The target is a type II toxin-antitoxin system toxin of the RelE/ParE family, from Pseudomonadota: MAISFRDPWLEEFYYSGARQRQIPIGVENTLRRKLQIVDASADEADLIEAPSNGFQWLDSELAGFCTIRVNRVYRLVFRMKDGQKTDLFFEEHRIRER

The starting design is a minibinder of 69 residues: DELVEEIRKLQAESKRITDAGFARAEEITGVPTDNGDNNEGFTPEDRKQLRKNLARQKELSEEYIRENQ

Computed backbone of the complex, before any changes:
Amino acid sequence: MAISFRDPWLEEFYYSGARQRQIPIGVENTLRRKLQIVDASADEADLIEAPSNGFQWLDSELAGFCTIRVNRVYRLVFRMKDGQKTDLFFEEHRIRER
Amino acid sequence: DELVEEIRKLQAESKRITDAGFARAEEITGVPTDNGDNNEGFTPEDRKQLRKNLARQKELSEEYIRENQ
């Protein structure tokens, strides 16, 4: 499978479309679209080609993770190696990254 | 740590490029960039610089991980 989710509620959102309280209503469509982009990517180059993804490698406590932008407030964070996306989660941007 | 500082400089430069690209995209399309998909404000030079920065940052991040295992 292309994505291994850290949180089962996010996996449920992606595959079933069921509303999740953790996701603001106005963000759902964008989040689904970004998850589809991640799911379809073969490597980080695919994510980098669309600069609106705001792709970044993370450091410090998240060394080994990368991120893409969902919107100004939210991001997706995940490991990417050999086309495998693992430990994927959805959160607000960290202060030092804004 | 010199590796962390260089990584953060690259992150900051990439952020400046993407913020400017989003602002230009909003001017071109007339739609707020909060949707996160508007690439029209990014020039070929922007894309080239972002690819360069991210490749270099990947190298530095891998070095950081090796040194801290």
């Amino acid at each position: 499978m292309a994505i291994s989710f850290r949180d089962p509620w996010l996996e449920e959102f992606y595959y079933s479309g069921a509303r999740q309280r953790q996701i603001p209503i106005g963000v759902e469509n964008t989040l689904r679209r970004k998850l589809q982009i991640v799911d379809a990517s073969a490597d980080e180059a695919d994510l980098i080609e669309a600069p609106s993804n705001g792709f970044q490698w993370l450091d410090s406590e998240l060394a080994g993770f990368c991120t893409i932008r969902v919107n100004r407030v939210y991001r997706l964070v995940f490991r990417m190696k050999d086309g495998q996306k693992t430990d994927l989660f959805f959160e607000e941007h960290r202060i030092r990254e804004r | 740590d010199e590796l962390v500082e260089e990584i953060r400089k690259l992150q900051a430069e990439s952020k400046r490029i993407t913020d400017a690209g989003f602002a230009r995209a909003e001017e071109i399309t007339g739609v707020p960039t909060d949707n996160g998909d508007n690439n029209e404000g990014f020039t070929p030079e922007d894309r080239k610089q972002l690819r360069k920065n991210l490749a270099r940052q990947k190298e530095l991040s891998e070095e950081y991980i090796r040194e801290n295992q």

The site centres on the target's stretch from E44 to A63, where nonpolar side chains (I48, P51, F55, W57) lie among polar ones (S52, Q56, D59). The target's R33, R69 and R72 add a basic patch. The binder meets this surface with two helices and the loop between them.

Each step makes one or two replacements in the template, the best design up to that point. All structures and changes in binding described here are predicted, not measured.

## Step 1: G36P and N39Q

Both positions lie in the binder's loop and hydrogen-bond to the target's S52, G36 through its backbone and N39 through its side chain. The predicted verdict on the pair is a loss.

The variant cannot be placed reliably on the target. Proline restricts a backbone that glycine leaves free, and glutamine carries its amide farther out than asparagine, so either could disturb the bonds to S52.

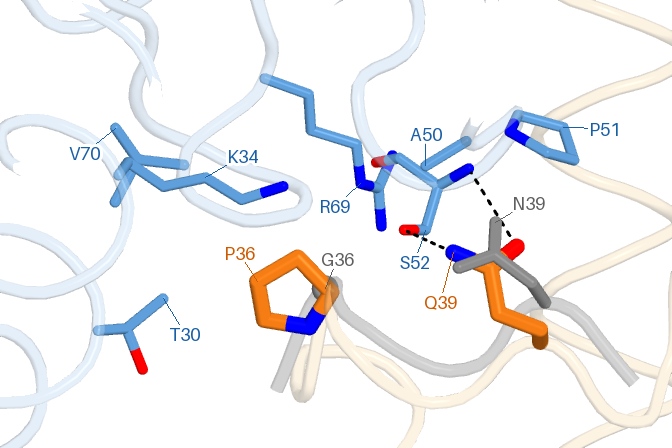
G36P and N39Q near target residues including P51, S52 and R69, with old side chains gray, new ones orange and the target's residues blue. In every panel, a dashed line is a polar contact in that particular model; the description keeps to bonds found in a majority of the models.

## Step 2: Q11M and K58E

The binder's Q11, in helix 1, hydrogen-bonds to the backbone of the target's W57. Its K58, in helix 2, rests against that tryptophan and forms a salt bridge with the target's E44. The call here is that predicted binding is sharply down.

No dependable pose emerges. Methionine cannot reproduce glutamine's hydrogen bond, and glutamate would face E44 with a like charge. Both may contribute.

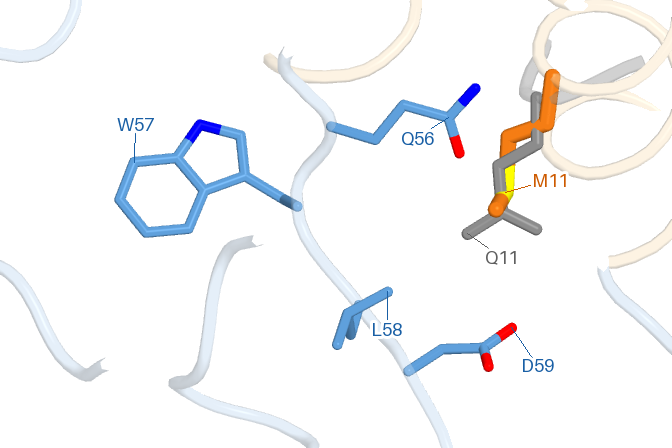
Q11M beside the target's Q56, W57, L58 and D59.

## Step 3: R8K and K58E

K58E now comes with a different replacement in helix 1. There the binder's R8 forms a salt bridge with the target's D59 and a hydrogen bond with its S60, while lying near its positively charged R96. After these replacements, the binder is expected to show a large loss in affinity relative to the template.

The complex is again too uncertain for its contacts to be read. Lysine keeps arginine's charge, which makes the charge reversal at position 58 the likelier cause, although R8K may have its own cost.

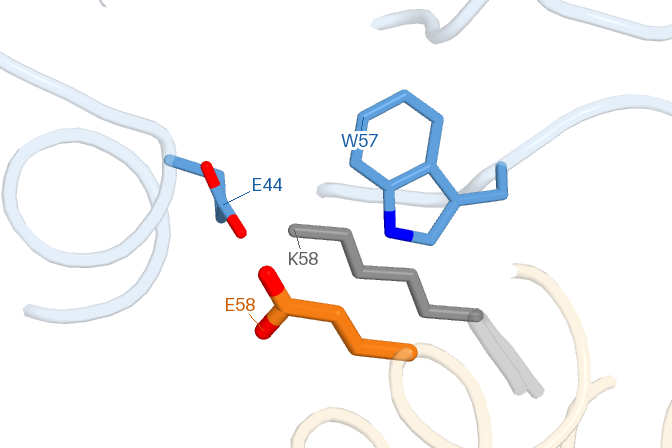
K58E with the target's E44 and W57.

## Step 4: Y64K

Near the end of helix 2, the binder's Y64 lies against the target's A63. If Y64K is tested, it is predicted to come out behind the template.

The lysine finds no lasting partner, and a new contact between the binder's R51 and the target's I48 does not make up the difference. A broad ring probably covers alanine's methyl group better than a flexible, charged chain can.

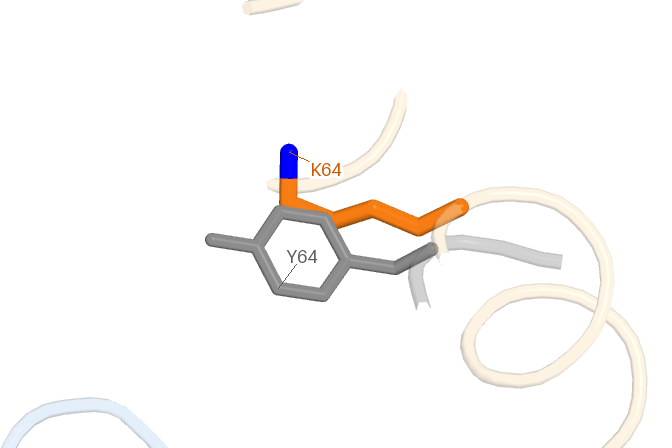
Y64K, with the old binder laid onto the new pose and no target residue near enough to draw.

## Step 5: L50V and K58Q

In helix 2, the binder's L50 only grazes the target's P51, while K58 engages the target's E44 and W57. The computed verdict is a large loss.

The variant has no trustworthy placement. Glutamine is neutral, so losing the salt bridge may be damaging even without repulsion. Valine is also less suited to a helix than leucine and could add to the harm.

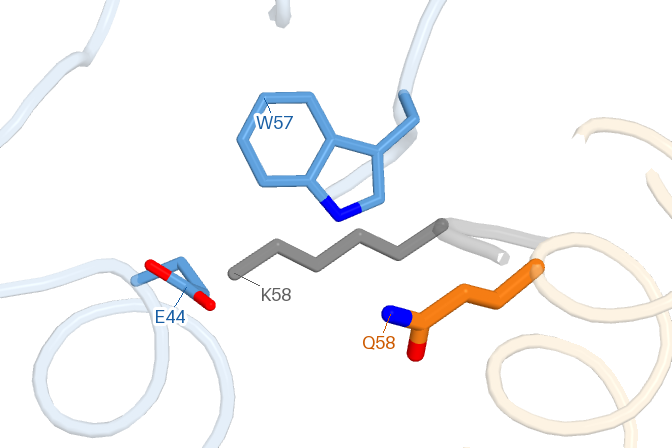
K58Q with the target's E44 and W57.

## Step 6: K58S

This time the binder's K58, the partner of the target's E44 and W57, is replaced alone. The call for K58S is that modelled binding is down.

The pose is uncertain, but the cost now belongs to one position. Serine, glutamine and glutamate all lack lysine's positive charge and its full reach, which plausibly explains why every variant carrying one of them here falls behind. The starting design remains the template.

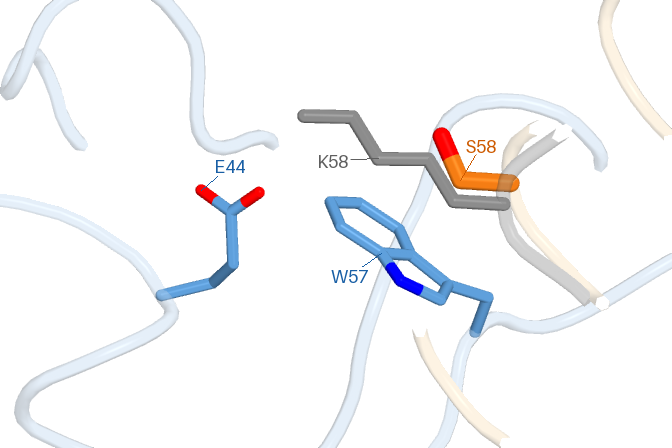
K58S with the target's E44 and W57, the variant laid onto the earlier design's pose.

## Step 7: N38I and Y64W

The binder's N38, in the loop, brushes the target's S52, and its Y64 covers the target's A63. With both replaced, the binder is predicted to gain affinity over the template.

I38 still makes only light contact with S52, and W64 still lies on A63. The larger ring may cover that spot better, which would fit the loss with lysine, but neither replacement is tried alone. Both enter the template.

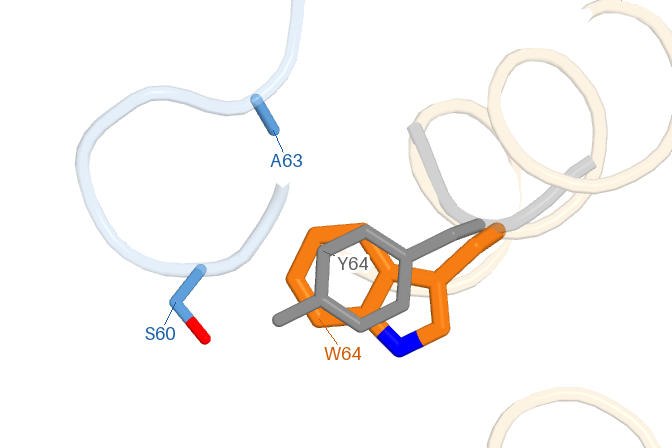
Y64W beside the target's S60 and A63.

## Step 8: D34W

In the template's loop, D34 forms salt bridges with the target's R69 and R72 and hydrogen-bonds to the backbone of R72. Put to the test, D34W is expected to finish far behind the template.

The tryptophan merely skims the target's T30 and R72. Some contacts appear elsewhere, including a salt bridge from the binder's D19 to the target's R69, but helix 2 loses contacts with the target's W57 and A63. A small acid evidently suits this basic patch, and a bulky neutral ring seems to shift the binder more widely.

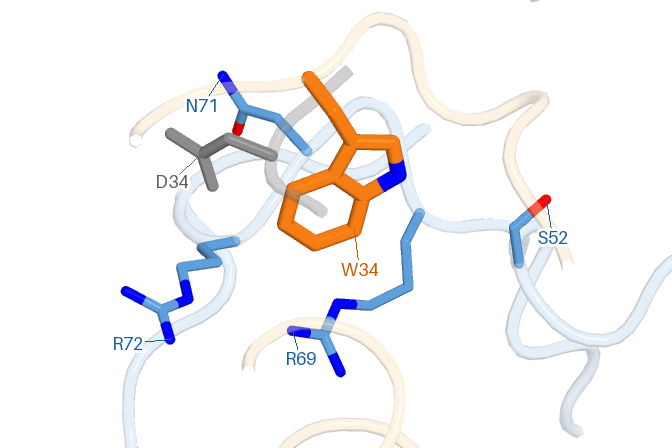
D34W among the target's S52, R69, N71 and R72.

## Step 9: N35E and F42L

Both are binder loop positions: N35 lightly touches the target's T30 and R33, and F42 sits against the target's P51. The verdict, as modelled, is a heavy loss.

No reliable complex is obtained. Aromatic rings stack well on proline, and leucine lacks that flat face. Glutamate might seem a good neighbour for R33, but its effect cannot be separated from that of F42L.

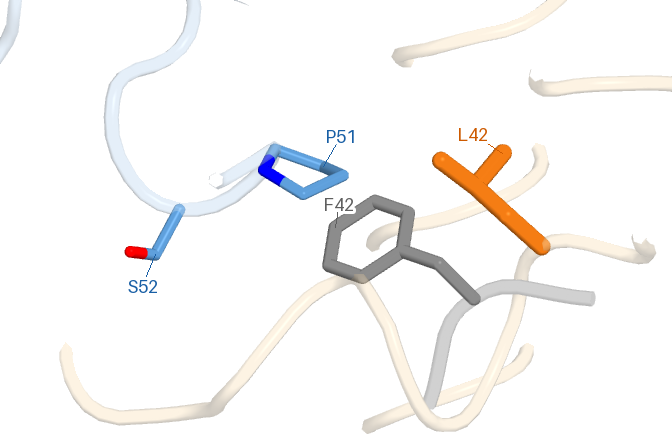
F42L with the target's P51 and S52.

## Step 10: R47I and L54F

In helix 2, the binder's R47 hydrogen-bonds to the backbone of the target's E49 and leans on its P51. The binder's L54 nestles against the target's I48 and F55, with a backbone hydrogen bond to its W57. The call for this pair is that computed binding is far down.

I47 keeps the proline contact but loses the bond to E49. F54 keeps leucine's contacts and also presses on the target's Q56 and W57. Meanwhile the binder's Q57 loses its bond to the target's W57 backbone, and W64 leaves the target's A63. The ring may wedge helix 2 away, though losing arginine could matter as much. Touching more residues does not guarantee a better fit.

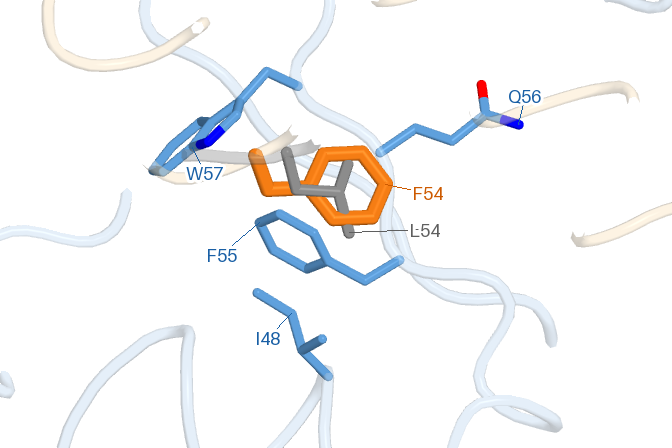
L54F with the target's I48, F55, Q56 and W57.

## Step 11: F22H

The binder's F22, in helix 1, rests on the target's S52 and R69. After F22H, predicted affinity is about the same as the template's.

Histidine keeps both contacts and adds hydrogen bonds to R69 and the S52 backbone. Elsewhere, the binder's Q11 gains contact with the target's Q56, while its I65 leaves the target's A63. The new bonds may only repay the cost of taking polar groups out of water. The template keeps F22.

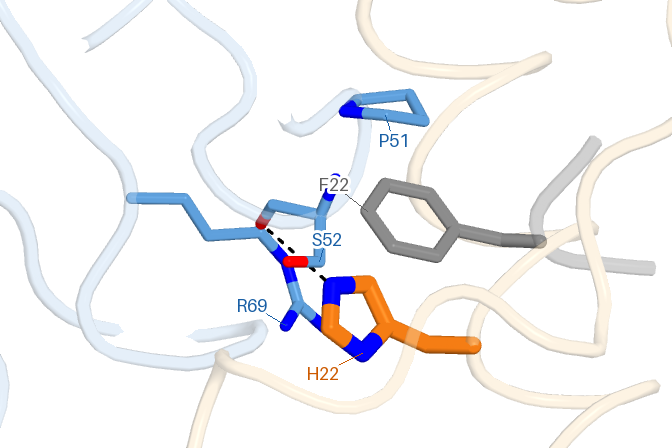
F22H with the target's P51, S52 and R69.

## Step 12: N35H and F42Y

The binder's N35 lies at the fringe of the target's T30 and R33, and its F42 meets the target's P51. In a test, this pair is predicted to trail the template by a wide margin.

The pose is unresolved, so contacts offer no explanation. Tyrosine preserves the ring, meaning that lost aromaticity cannot account for both this result and step 9. Position 42 may need phenylalanine's exact shape, or N35 may help organize the loop.

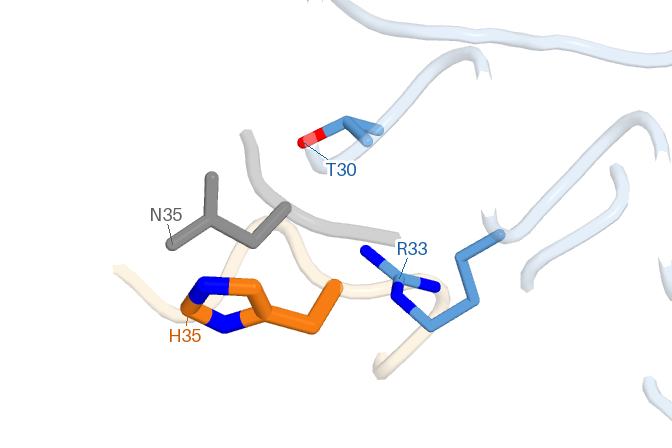
N35H with the target's T30 and R33, the variant laid onto the earlier design's pose.

## Step 13: F22L

Leucine now takes the place of the binder's F22, the ring against the target's S52 and R69. The predicted verdict is a large gain.

L22 touches the same partners. The new contacts lie earlier in helix 1, where I7 and R8 settle against the target's D59 and the Q11 backbone hydrogen-bonds to the target's Q56. Since histidine only matches phenylalanine, a compact nonpolar side chain may seat the helix better than either flat ring. F22L joins the template.

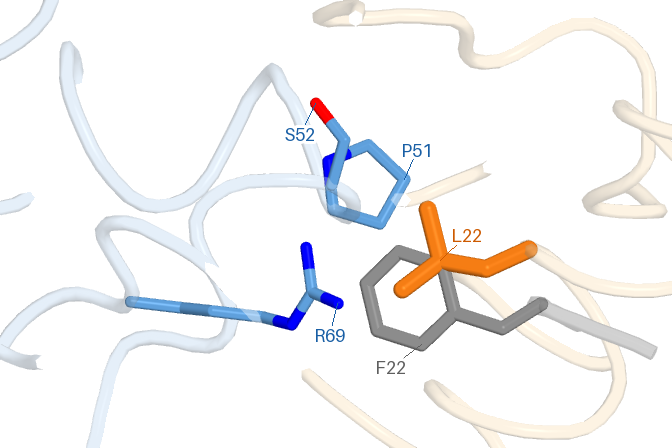
F22L with the target's P51, S52 and R69.

## Step 14: I7P and R51I

The binder's I7, in helix 1, lies against the target's D59, and its R51, in helix 2, just reaches the target's I48. The call is that predicted binding is essentially flat.

P7 and I51 make much the same contacts. The binder's R8 loses its hold on the target's D59 and S60, while S14 meets the target's Q56 and K15 reaches the target's R72 and H93. Proline may distort the helix so that one set of contacts is traded for another. Neither replacement is kept.

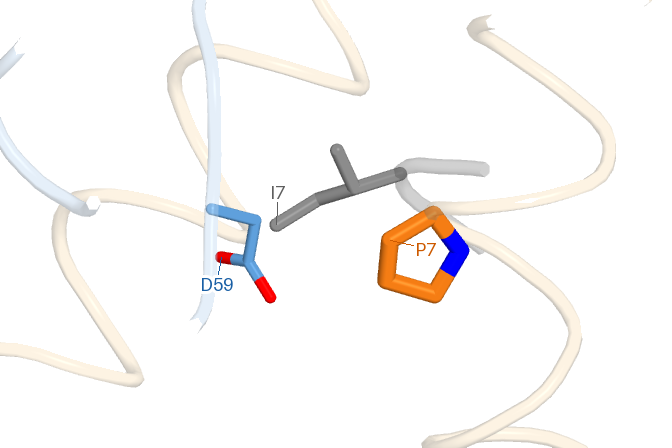
I7P beside the target's D59.

## Step 15: S14Q

In helix 1, the binder's S14 makes only glancing contact with the target's Q56. After S14Q, the binder is expected to show rough parity in affinity with the template.

Glutamine lies along Q56 and hydrogen-bonds both to it and to the target's F55 backbone. However, the binder's Q57 loses its own bond to Q56, its D34 loses the salt bridge to the target's R72, and its S61 releases the target's L58 backbone. Gains and losses appear to cancel, and S14 stays.

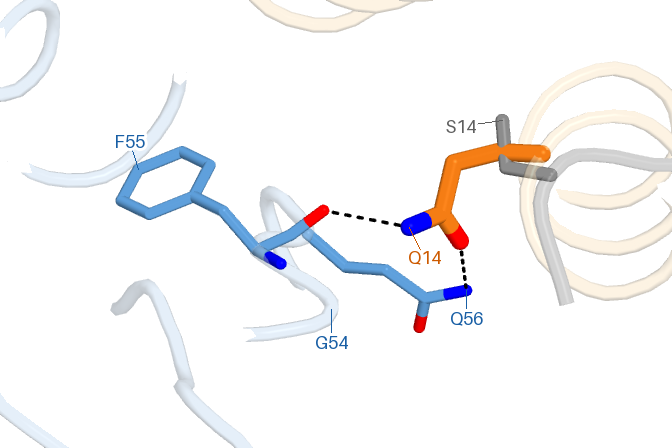
S14Q with the target's G54, F55 and Q56.

## Step 16: T33A and L54A

The backbone of the binder's T33, in the loop, hydrogen-bonds to the target's R69, and its L54 contacts the target's I48 and F55. If tested, the pair is predicted to come out ahead of the template.

A33 retains only a faint contact with R69, while A54 still reaches both of leucine's partners. The binder's R51 and Q57 now rest on the target's I48 and Q56, respectively, although its S61 loses the bond to the target's L58. Less bulk at position 54 may let helix 2 sit closer, consistent with step 10, but T33A could also contribute. Both are kept.

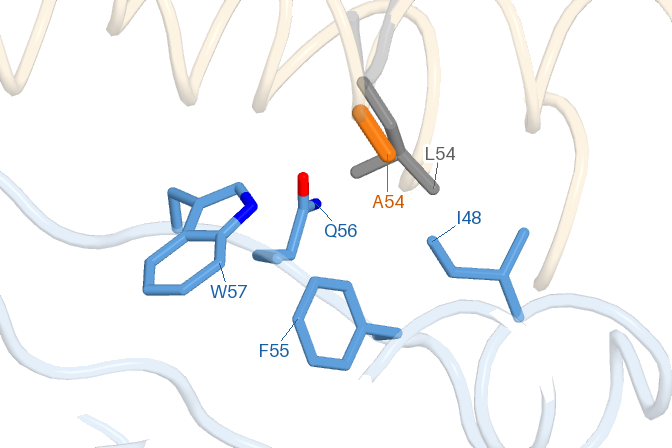
L54A with the target's I48, F55, Q56 and W57.

## What this target wants

The best design overall carries F22L, T33A, N38I, L54A and Y64W. It is predicted to bind far better than the start, and its interface is modelled with confidence.

Its sequence is: DELVEEIRKLQAESKRITDAGLARAEEITGVPADNGDINEGFTPEDRKQLRKNAARQKELSEEWIRENQ

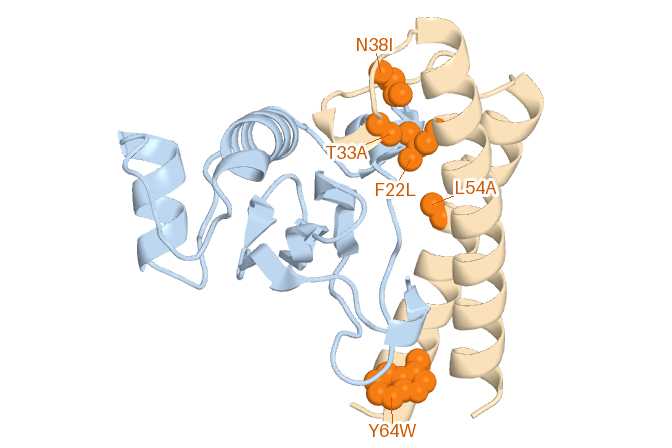
The whole final complex, with the target pale blue, the binder pale orange and the side chains that differ from the start as orange spheres.

The predictions favor complementary charges: a small acid at binder position 34 for the target's R69 and R72, and lysine at 58 for the target's E44 and W57. They also favor leucine at 22, against the target's S52 and R69, and an aromatic ring at 64, over its A63. Single replacements support each of these preferences.

Paired replacements give less certain guidance. They favor a small side chain at binder position 54, facing the target's I48 and F55, and keeping the loop's N35, G36, N39 and F42. They also suggest retaining the binder's R8 for the target's D59 and S60, Q11 for the target's W57 backbone, and R47 beside the target's P51.

The predictions argue against removing the binder's positive charge at 58, placing a bulky neutral residue at 34, putting lysine at 64 and, more tentatively, enlarging 54. Extra hydrogen bonds at 14 or 22 bring no clear computed benefit, so a replacement is best judged by what happens across the whole interface.